# Shaping a minibinder for a DnaA N-terminal domain-containing protein

The target was a DnaA N-terminal domain-containing protein from Gemmatimonadota.

Target sequence: MTMIPTRWRTLVHDQLESAQRRAQQAERHLADDDGGRALQEAYPAVVAGATIRVWIESPPWQHVMTPEAMHRRVQENLPSLFAALAGMDVQQVLTSPWRTTDARKYVVEARGFIDATAELTAPWLAQK

Starting binder sequence: MSRRLRRVLARLARLFDEFPESGDFTEVLSEIVRVMSSDDDDDRRLERRLERIIRRIERYLAR

Predicted complex (target, then binder):
């Protein structure tokens, strides 16, 4: 079991909470039939989750990682649908029209990914 | 941890979602990691260093 500094635990907790709120907002946008805005909320939430997973795998308070390695590791931790988007012009894709039925697949994946990330972080956040 | 440092960390956490996935974000993230991983226990010094990074992010986002 690895000790996590208090400031890092605080940052991870706040970042995870923000990602969870964005996933909830994405679900609200689906309910409002706004697939584009739903995806625009889901993508940053997934990136935050992937970043947290990289930190758990290679805790930055123990191991220094170059910026390029960090970016690569975040990309490798994206869930399937979002990983496919990362190979494209993400900003163009996120601002395009989206049918709600298509966007729902991404929002569902984002929610599951963030829930699973929360489970992975729980032992780390419980430390005192 | 001081209340000011805690507020700075909360602000930083929210800004992560807005910063683009680019070379600029990678560099800023590396700087954040460096500050957060230092042996410095002085909350005021940590607060000031992190606030400089936050201002840099905010200037970038205002463009």
């Amino acid at each position: 079991m690895t000790m996590i500094p208090t400031r890092w635990r605080t940052l991870v907790h706040d970042q995870l909470e923000s990602a969870q709120r964005r996933a909830q907002q994405a679900e609200r946008h689906l309910a409002d039939d706004d697939g584009g805005r739903a995806l625009q909320e889901a993508y940053p939430a997934v990136v935050a989750g992937a970043t947290i997973r990289v930190w758990i795998e290679s805790p930055p308070w123990q191991h220094v990682m170059t910026p390029e390695a960090m970016h690569r590791r975040v990309q490798e931790n994206l869930p399937s649908l979002f990983a496919a988007l990362a190979g494209m012009d993400v900003q163009q894709v996120l601002t395009s029209p989206w049918r709600t039925t298509d966007a729902r697949k991404y929002v569902v994946e984002a929610r599951g990914f963030i829930d699973a990330t929360a489970e992975l972080t729980a032992p780390w956040l419980a430390q005192k | 941890m001081s209340r000011r440092l805690r507020r700075v960390l909360a602000r930083l956490a929210r800004l992560f979602d807005e910063f683009p996935e680019s070379g600029d974000f990678t560099e800023v993230l590396s700087e954040i990691v460096r500050v957060m991983s230092s042996d410095d226990d002085d909350d005021r010094r940590l607060e000031r260093r992190l606030e400089r990074i936050i201002r840099r992010i905010e200037r970038y986002l205002a463009r």

All structures and binding outcomes described here were computed, not measured.

## The first helix beside target Thr10

The first mutant, p.Leu9Ser, replaced a binder leucine that rested against target Arg7 and Thr10. The predicted interaction suffered, and the starting sequence remained the working design. The mutant could not be placed reliably on the target. Serine, being short and polar, probably supplied too little nonpolar surface.

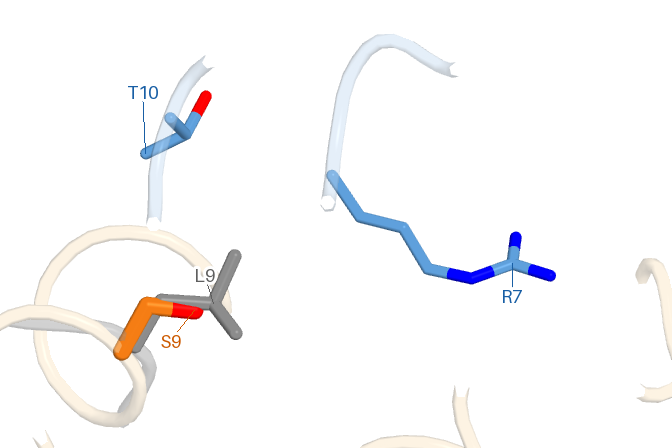
Binder p.Leu9Ser overlaid on the earlier pose near target Arg7 and Thr10, with the old side chain gray, the new one orange and target residues blue. These views use one predicted model apiece and draw its polar contacts as dashes; a bond that most other predictions lack is treated as absent in the text.

Next, p.Leu9Gln exchanged the same leucine for a side chain ending in an amide. The model indicated a much weaker interface, so leucine stayed. Again no dependable arrangement emerged. Since glutamine is longer than serine yet fared no better, length alone seemed unable to replace hydrophobic character.

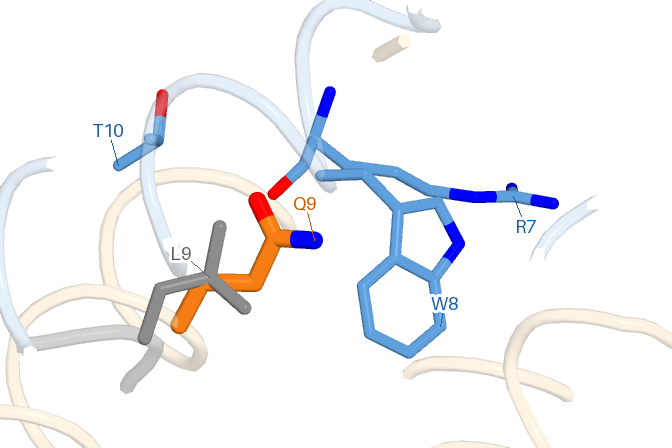
Binder p.Leu9Gln beside target Arg7, Trp8 and Thr10.

With p.Leu9Ile, the leucine facing target Arg7 and Thr10 became its isomer. Predicted affinity turned out higher, and this became the working design. Ile9 preserved those contacts and also reached target Leu11. Isoleucine branches closer to the backbone, which may have positioned the same nonpolar bulk more favorably.

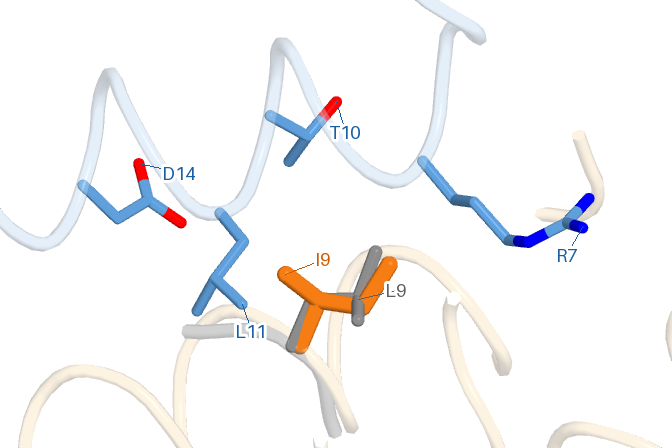
Binder p.Leu9Ile with target Arg7, Thr10, Leu11 and Asp14.

The mutant p.Ile9Tyr + p.Asp40Asn altered that isoleucine and a binder loop aspartate that only grazed target Arg7. The computed interaction suffered badly, and neither substitution was kept. No trustworthy pose was found. Tyrosine's ring may have been too large for the site, although losing a negative charge near the target arginine could also have mattered.

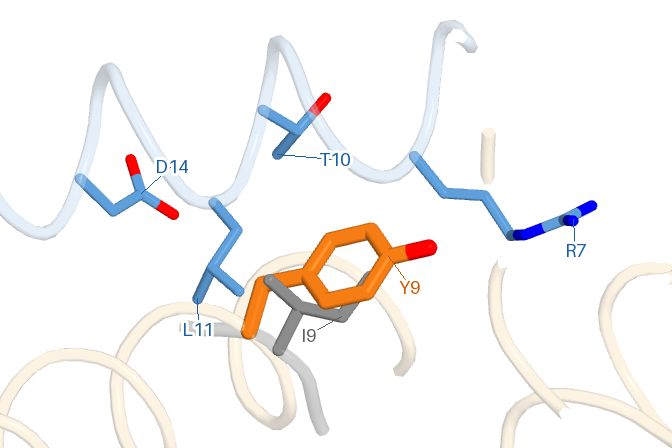
Binder p.Ile9Tyr among target Arg7, Thr10, Leu11 and Asp14.

## Around target Trp8 and Leu11

In the binder's second helix, p.Ser37Asn replaced a serine that hydrogen-bonded to the backbone of target Pro60. According to the model, the interface strengthened, and Asn37 was carried forward. It retained the backbone bond and added a hydrogen bond to target Trp8, suggesting that the longer amide could bridge these partners. Nearby contacts rearranged: binder Phe16 met target Leu11, for example, while binder Met36 lost its backbone hydrogen bond with target Trp8.

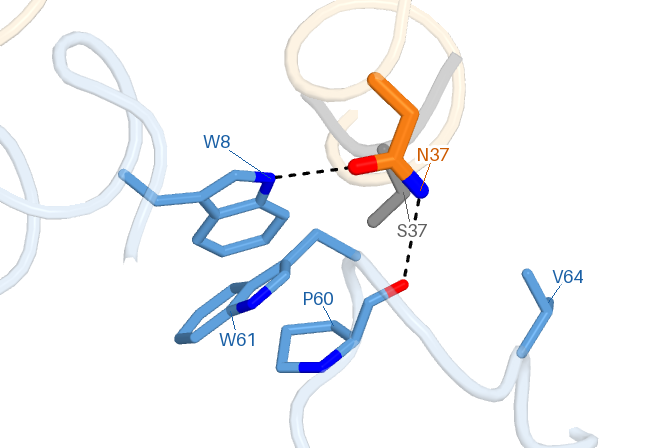
Binder p.Ser37Asn near target Trp8, Pro60, Trp61 and Val64.

Back in the first helix, p.Ile9Val + p.Arg14Leu changed the isoleucine now lying against target Thr10 and Leu11, along with an arginine that brushed target Ser18, Arg21 and Arg22. Expected affinity came out far lower, and the pair was discarded. Val9 touched only target Leu11, and Leu14 found no stable partner. The binder shifted, costing its Leu12 and Ala13 their packing against the target helix. Valine may have been too small, but its effect could not be separated from that of Leu14.

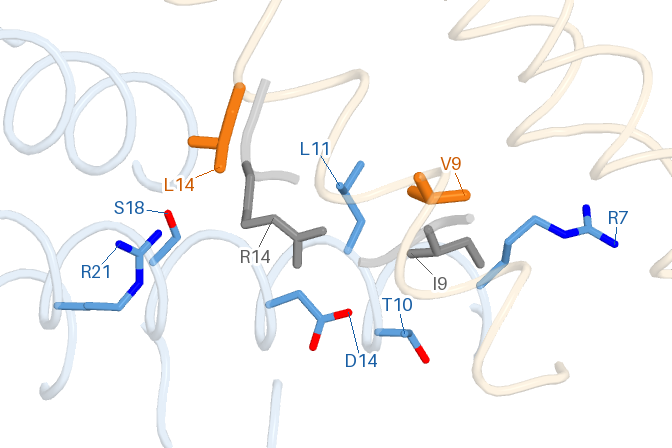
Binder p.Ile9Val + p.Arg14Leu with target Thr10, Leu11, Ser18 and Arg21.

The substitution p.Met36Trp replaced a second-helix methionine that nestled against target Arg7, Trp8 and Leu11 and made a backbone hydrogen bond with that arginine. The modelled interface weakened sharply, so methionine was retained. The mutant had no well-defined placement. A rigid indole plausibly could not fit where a slender, flexible side chain had.

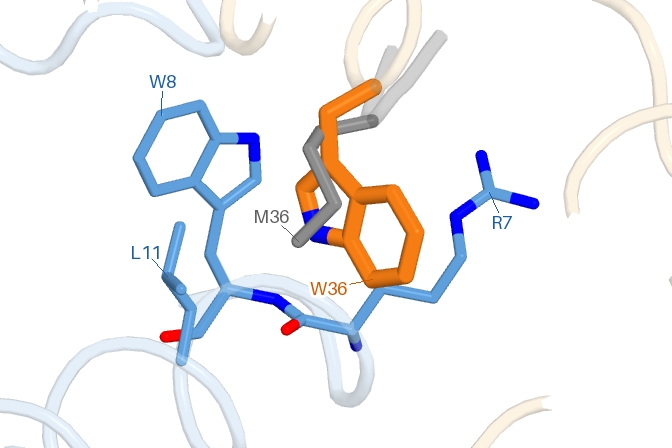
Binder p.Met36Trp beside target Arg7, Trp8 and Leu11.

One position along, p.Asn37Val removed the amide bonded to target Trp8 and the Pro60 backbone. The predicted interaction suffered greatly, and Asn37 stayed. No reliable complex was available to inspect. Valine's side chain cannot form hydrogen bonds, as both serine and asparagine had here, which offered a likely explanation.

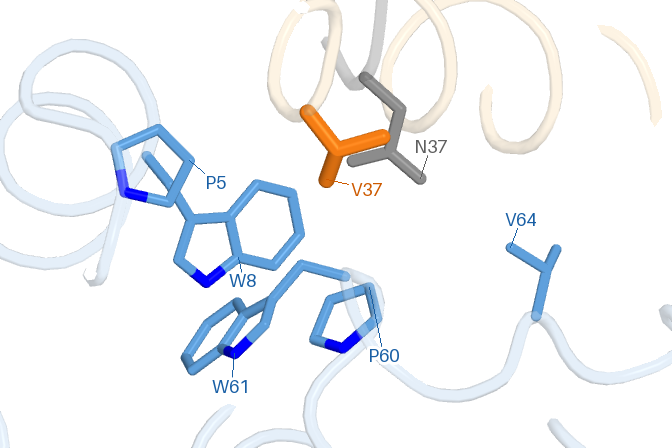
Binder p.Asn37Val near target Pro5, Trp8, Pro60 and Trp61.

## The helical faces and their connecting loop

The mutant p.Ala13Gly removed a first-helix methyl group that sat against target Asp14 and Gln15. The model left the interface about as strong as before, and the working design kept alanine. Gly13 only skimmed the target, and binder Met1 and Leu46 lost contact with target Arg7. New contacts may have compensated: binder Ala10 met target Asp14, while binder Arg14 formed a salt bridge with that aspartate and touched target Ser18.

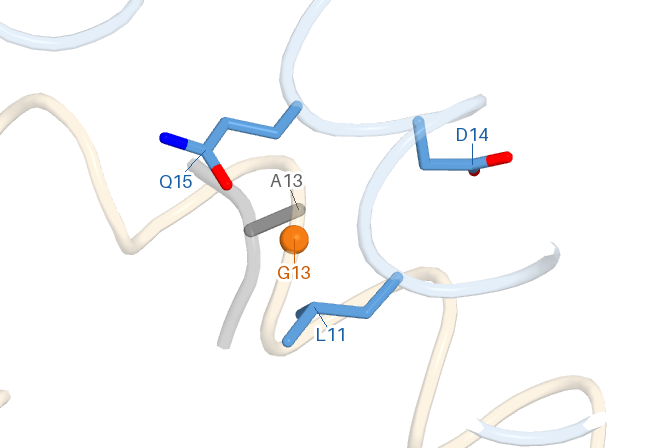
Binder p.Ala13Gly opposite target Leu11, Asp14 and Gln15.

In p.Glu18Gln + p.Phe25Tyr, the outgoing first-helix glutamate had formed a salt bridge with target Arg22, whereas the second-helix phenylalanine had no persistent target contact. Computed affinity rose, and both substitutions entered the working design. Gln18 made only glancing contact with target Arg22 and Pro44, and Tyr25 had no steady partner. The contacts did not explain the gain.

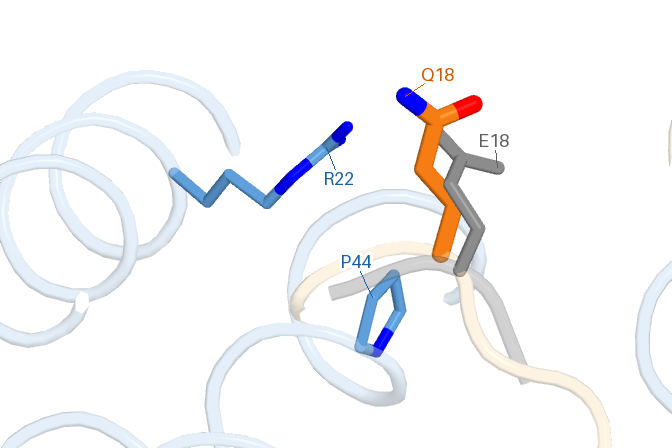
Binder p.Glu18Gln with target Arg22 and Pro44.

The pair p.Ile9Lys + p.Asn37Met put a charge where the binder met target Thr10 and Leu11, and a nonpolar chain where it bonded to target Trp8 and Pro60. The interaction was predicted to suffer severely, and both were dropped. The binder adopted a different pose, with its Lys9 at target Leu94 and its Met37 against target Leu39, Trp98, Asp102 and Ala103. Those contacts probably reflected a poor chemical match to the original site, though neither substitution could be singled out.

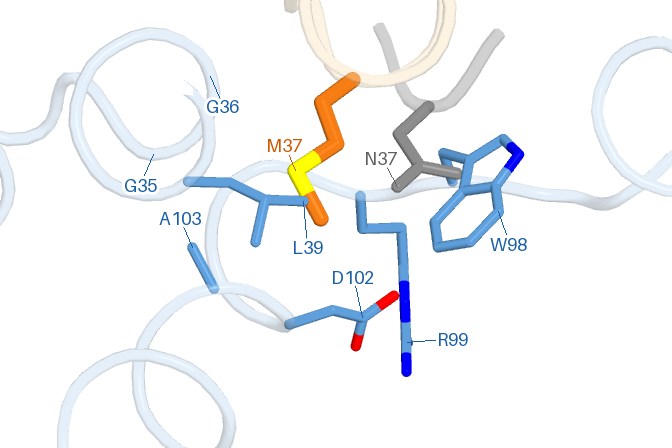
Binder p.Asn37Met near target Leu39, Trp98, Asp102 and Ala103, with the old binder overlaid on the new pose.

Then p.Leu29Phe + p.Arg63Gln changed a second-helix leucine touching target Met70 and the binder's last residue, which had no regular target contact. Modelled interface strength held roughly level, and the pair was not adopted. Phe29 reached target Pro67 as well as Met70, while Gln63 remained unengaged. The added packing may have been offset by lost polar contacts, including a salt bridge from binder Arg6 to target Asp14.

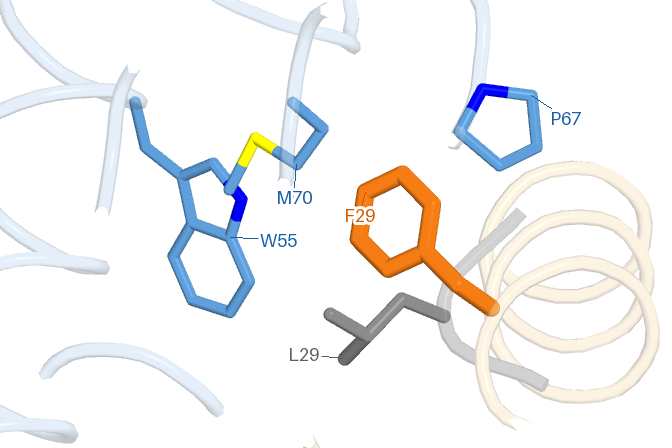
Binder p.Leu29Phe beside target Trp55, Pro67 and Met70.

In the loop after the first helix, p.Glu21Ala shortened a glutamate that hydrogen-bonded to target Tyr43 and Gln75 and leaned on His71. Predicted affinity was essentially unchanged, so Glu21 remained. Ala21 kept only the contact with target His71. The hydrogen bonds apparently contributed little overall, perhaps because water could satisfy the same groups.

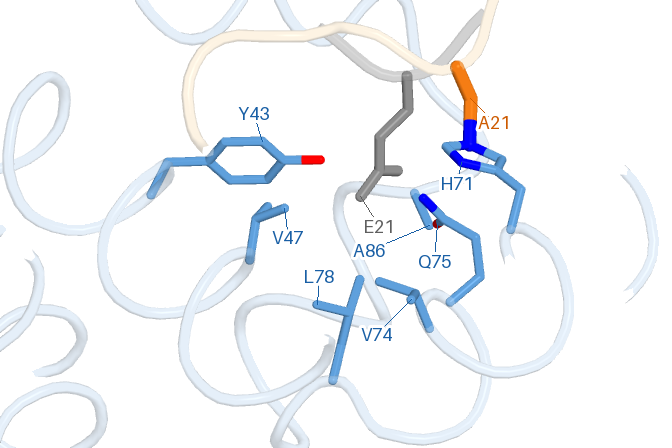
Binder p.Glu21Ala among target Tyr43, His71 and Gln75.

## Target Arg21, Arg22 and the neighboring helices

The mutant p.Arg14Asp + p.Leu46Val reversed the charge of a first-helix residue lightly touching target Ser18 and Arg22, and shortened a third-helix leucine lying against target Arg7. The predicted interaction benefited, and both substitutions were kept. Binder Asp14 hydrogen-bonded to target Ser18 and formed salt bridges with target Arg21 and Arg22, while binder Val46 still met target Arg7. Binder Tyr25 also came against target His71. Replacing charge repulsion with attraction was a plausible cause, although the aspartate was never tested alone.

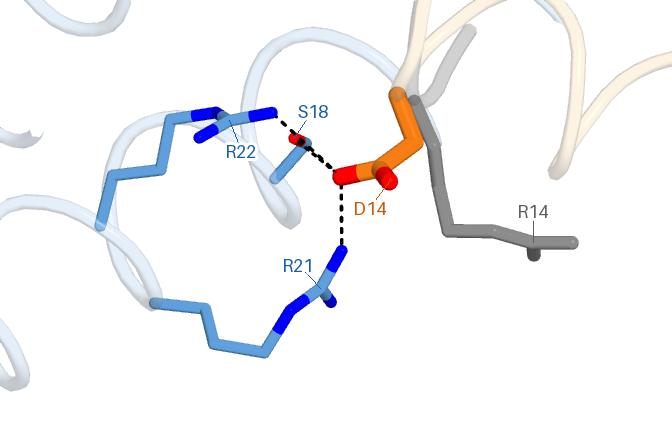
Binder p.Arg14Asp facing target Ser18, Arg21 and Arg22.

A turn along the first helix, p.Gln18Glu restored the original glutamate where glutamine now rested on target Arg22. The model reported an interface of similar strength, and Gln18 stayed. Glu18 preserved the packing and regained its salt bridge to that arginine. With binder Asp14 already engaging it, another acid may have offered too little to outweigh the cost of shedding water.

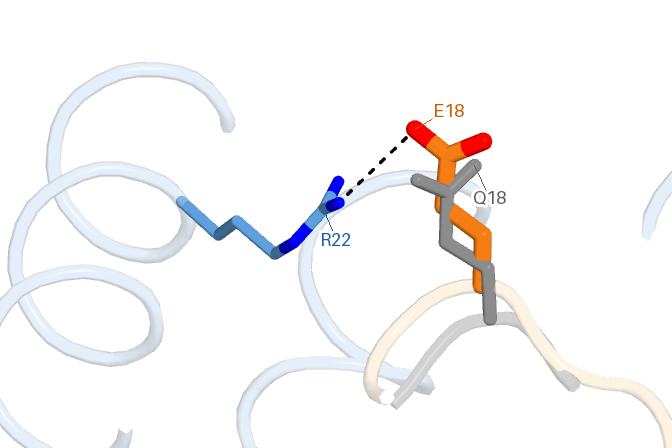
Binder p.Gln18Glu next to target Arg22.

The mutant p.Asp17Ile + p.Pro20Phe + p.Met36Leu spanned the first helix, the loop and the second helix. Binder Asp17 had hydrogen-bonded to target Gln15 and touched Pro44 and Ala48, binder Pro20 had lacked a lasting contact, and binder Met36 had lain against target Arg7, Trp8 and Leu11. Predicted affinity turned out far higher, and all three were adopted.

Ile17 packed against target Gln15, Pro44 and Ala48. Phe20 settled among target Val47, His71, Val74 and Gln75, making a backbone hydrogen bond with the histidine, while Leu36 touched only target Trp8. Elsewhere, target Arg7 gained a salt bridge with binder Asp43 and lost backbone hydrogen bonds with binder Val35 and Ser38. Better coverage of nonpolar surface probably helped, but no mutant isolated any of the three contributions.

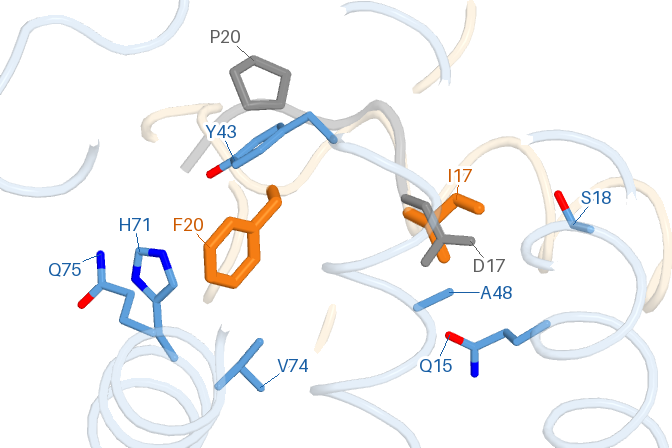
Binder p.Asp17Ile + p.Pro20Phe with target Gln15, Ala48, His71, Val74 and Gln75.

## The interface as a whole

This last mutant was the best design overall, with a confidently modelled interface and far better predicted binding than the start. It carried p.Leu9Ile + p.Arg14Asp + p.Asp17Ile + p.Glu18Gln + p.Pro20Phe + p.Phe25Tyr + p.Met36Leu + p.Ser37Asn + p.Leu46Val.

Final binder sequence: MSRRLRRVIARLADLFIQFFESGDYTEVLSEIVRVLNSDDDDDRRVERRLERIIRRIERYLAR

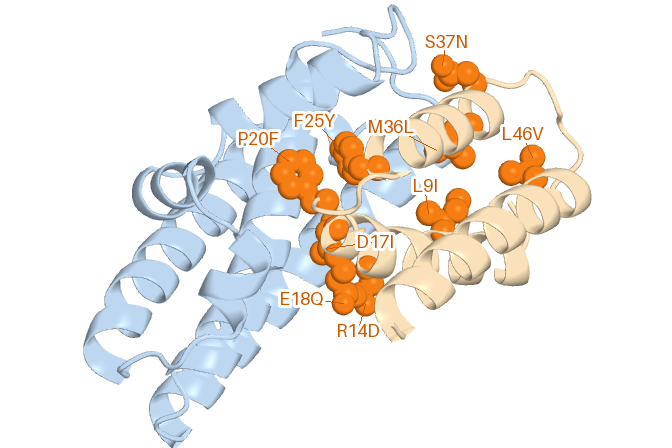
The whole final complex, with the target pale blue, the binder pale orange and side chains that differ from the start as orange spheres.

The predictions most clearly favored isoleucine at binder position 9, against target Thr10 and Leu11, and asparagine at position 37, bridging target Trp8 and the Pro60 backbone. Combined substitutions also supported an acid at binder position 14 facing target Arg21 and Arg22, an aliphatic side chain at 17 over target Pro44 and Ala48, and an aromatic ring at 20 beside target Val47 and Val74. Binder position 36 accommodated methionine or leucine next to target Trp8.

The predictions argued against polar residues at binder position 9, tryptophan at 36, and side chains unable to hydrogen-bond at 37. They were largely indifferent to restoring the salt bridge at 18 or removing the hydrogen bonds at 21. Overall, they favored closely fitted nonpolar side chains, supported by polar groups aimed at target Trp8, Pro60 and the Arg21 and Arg22 pair.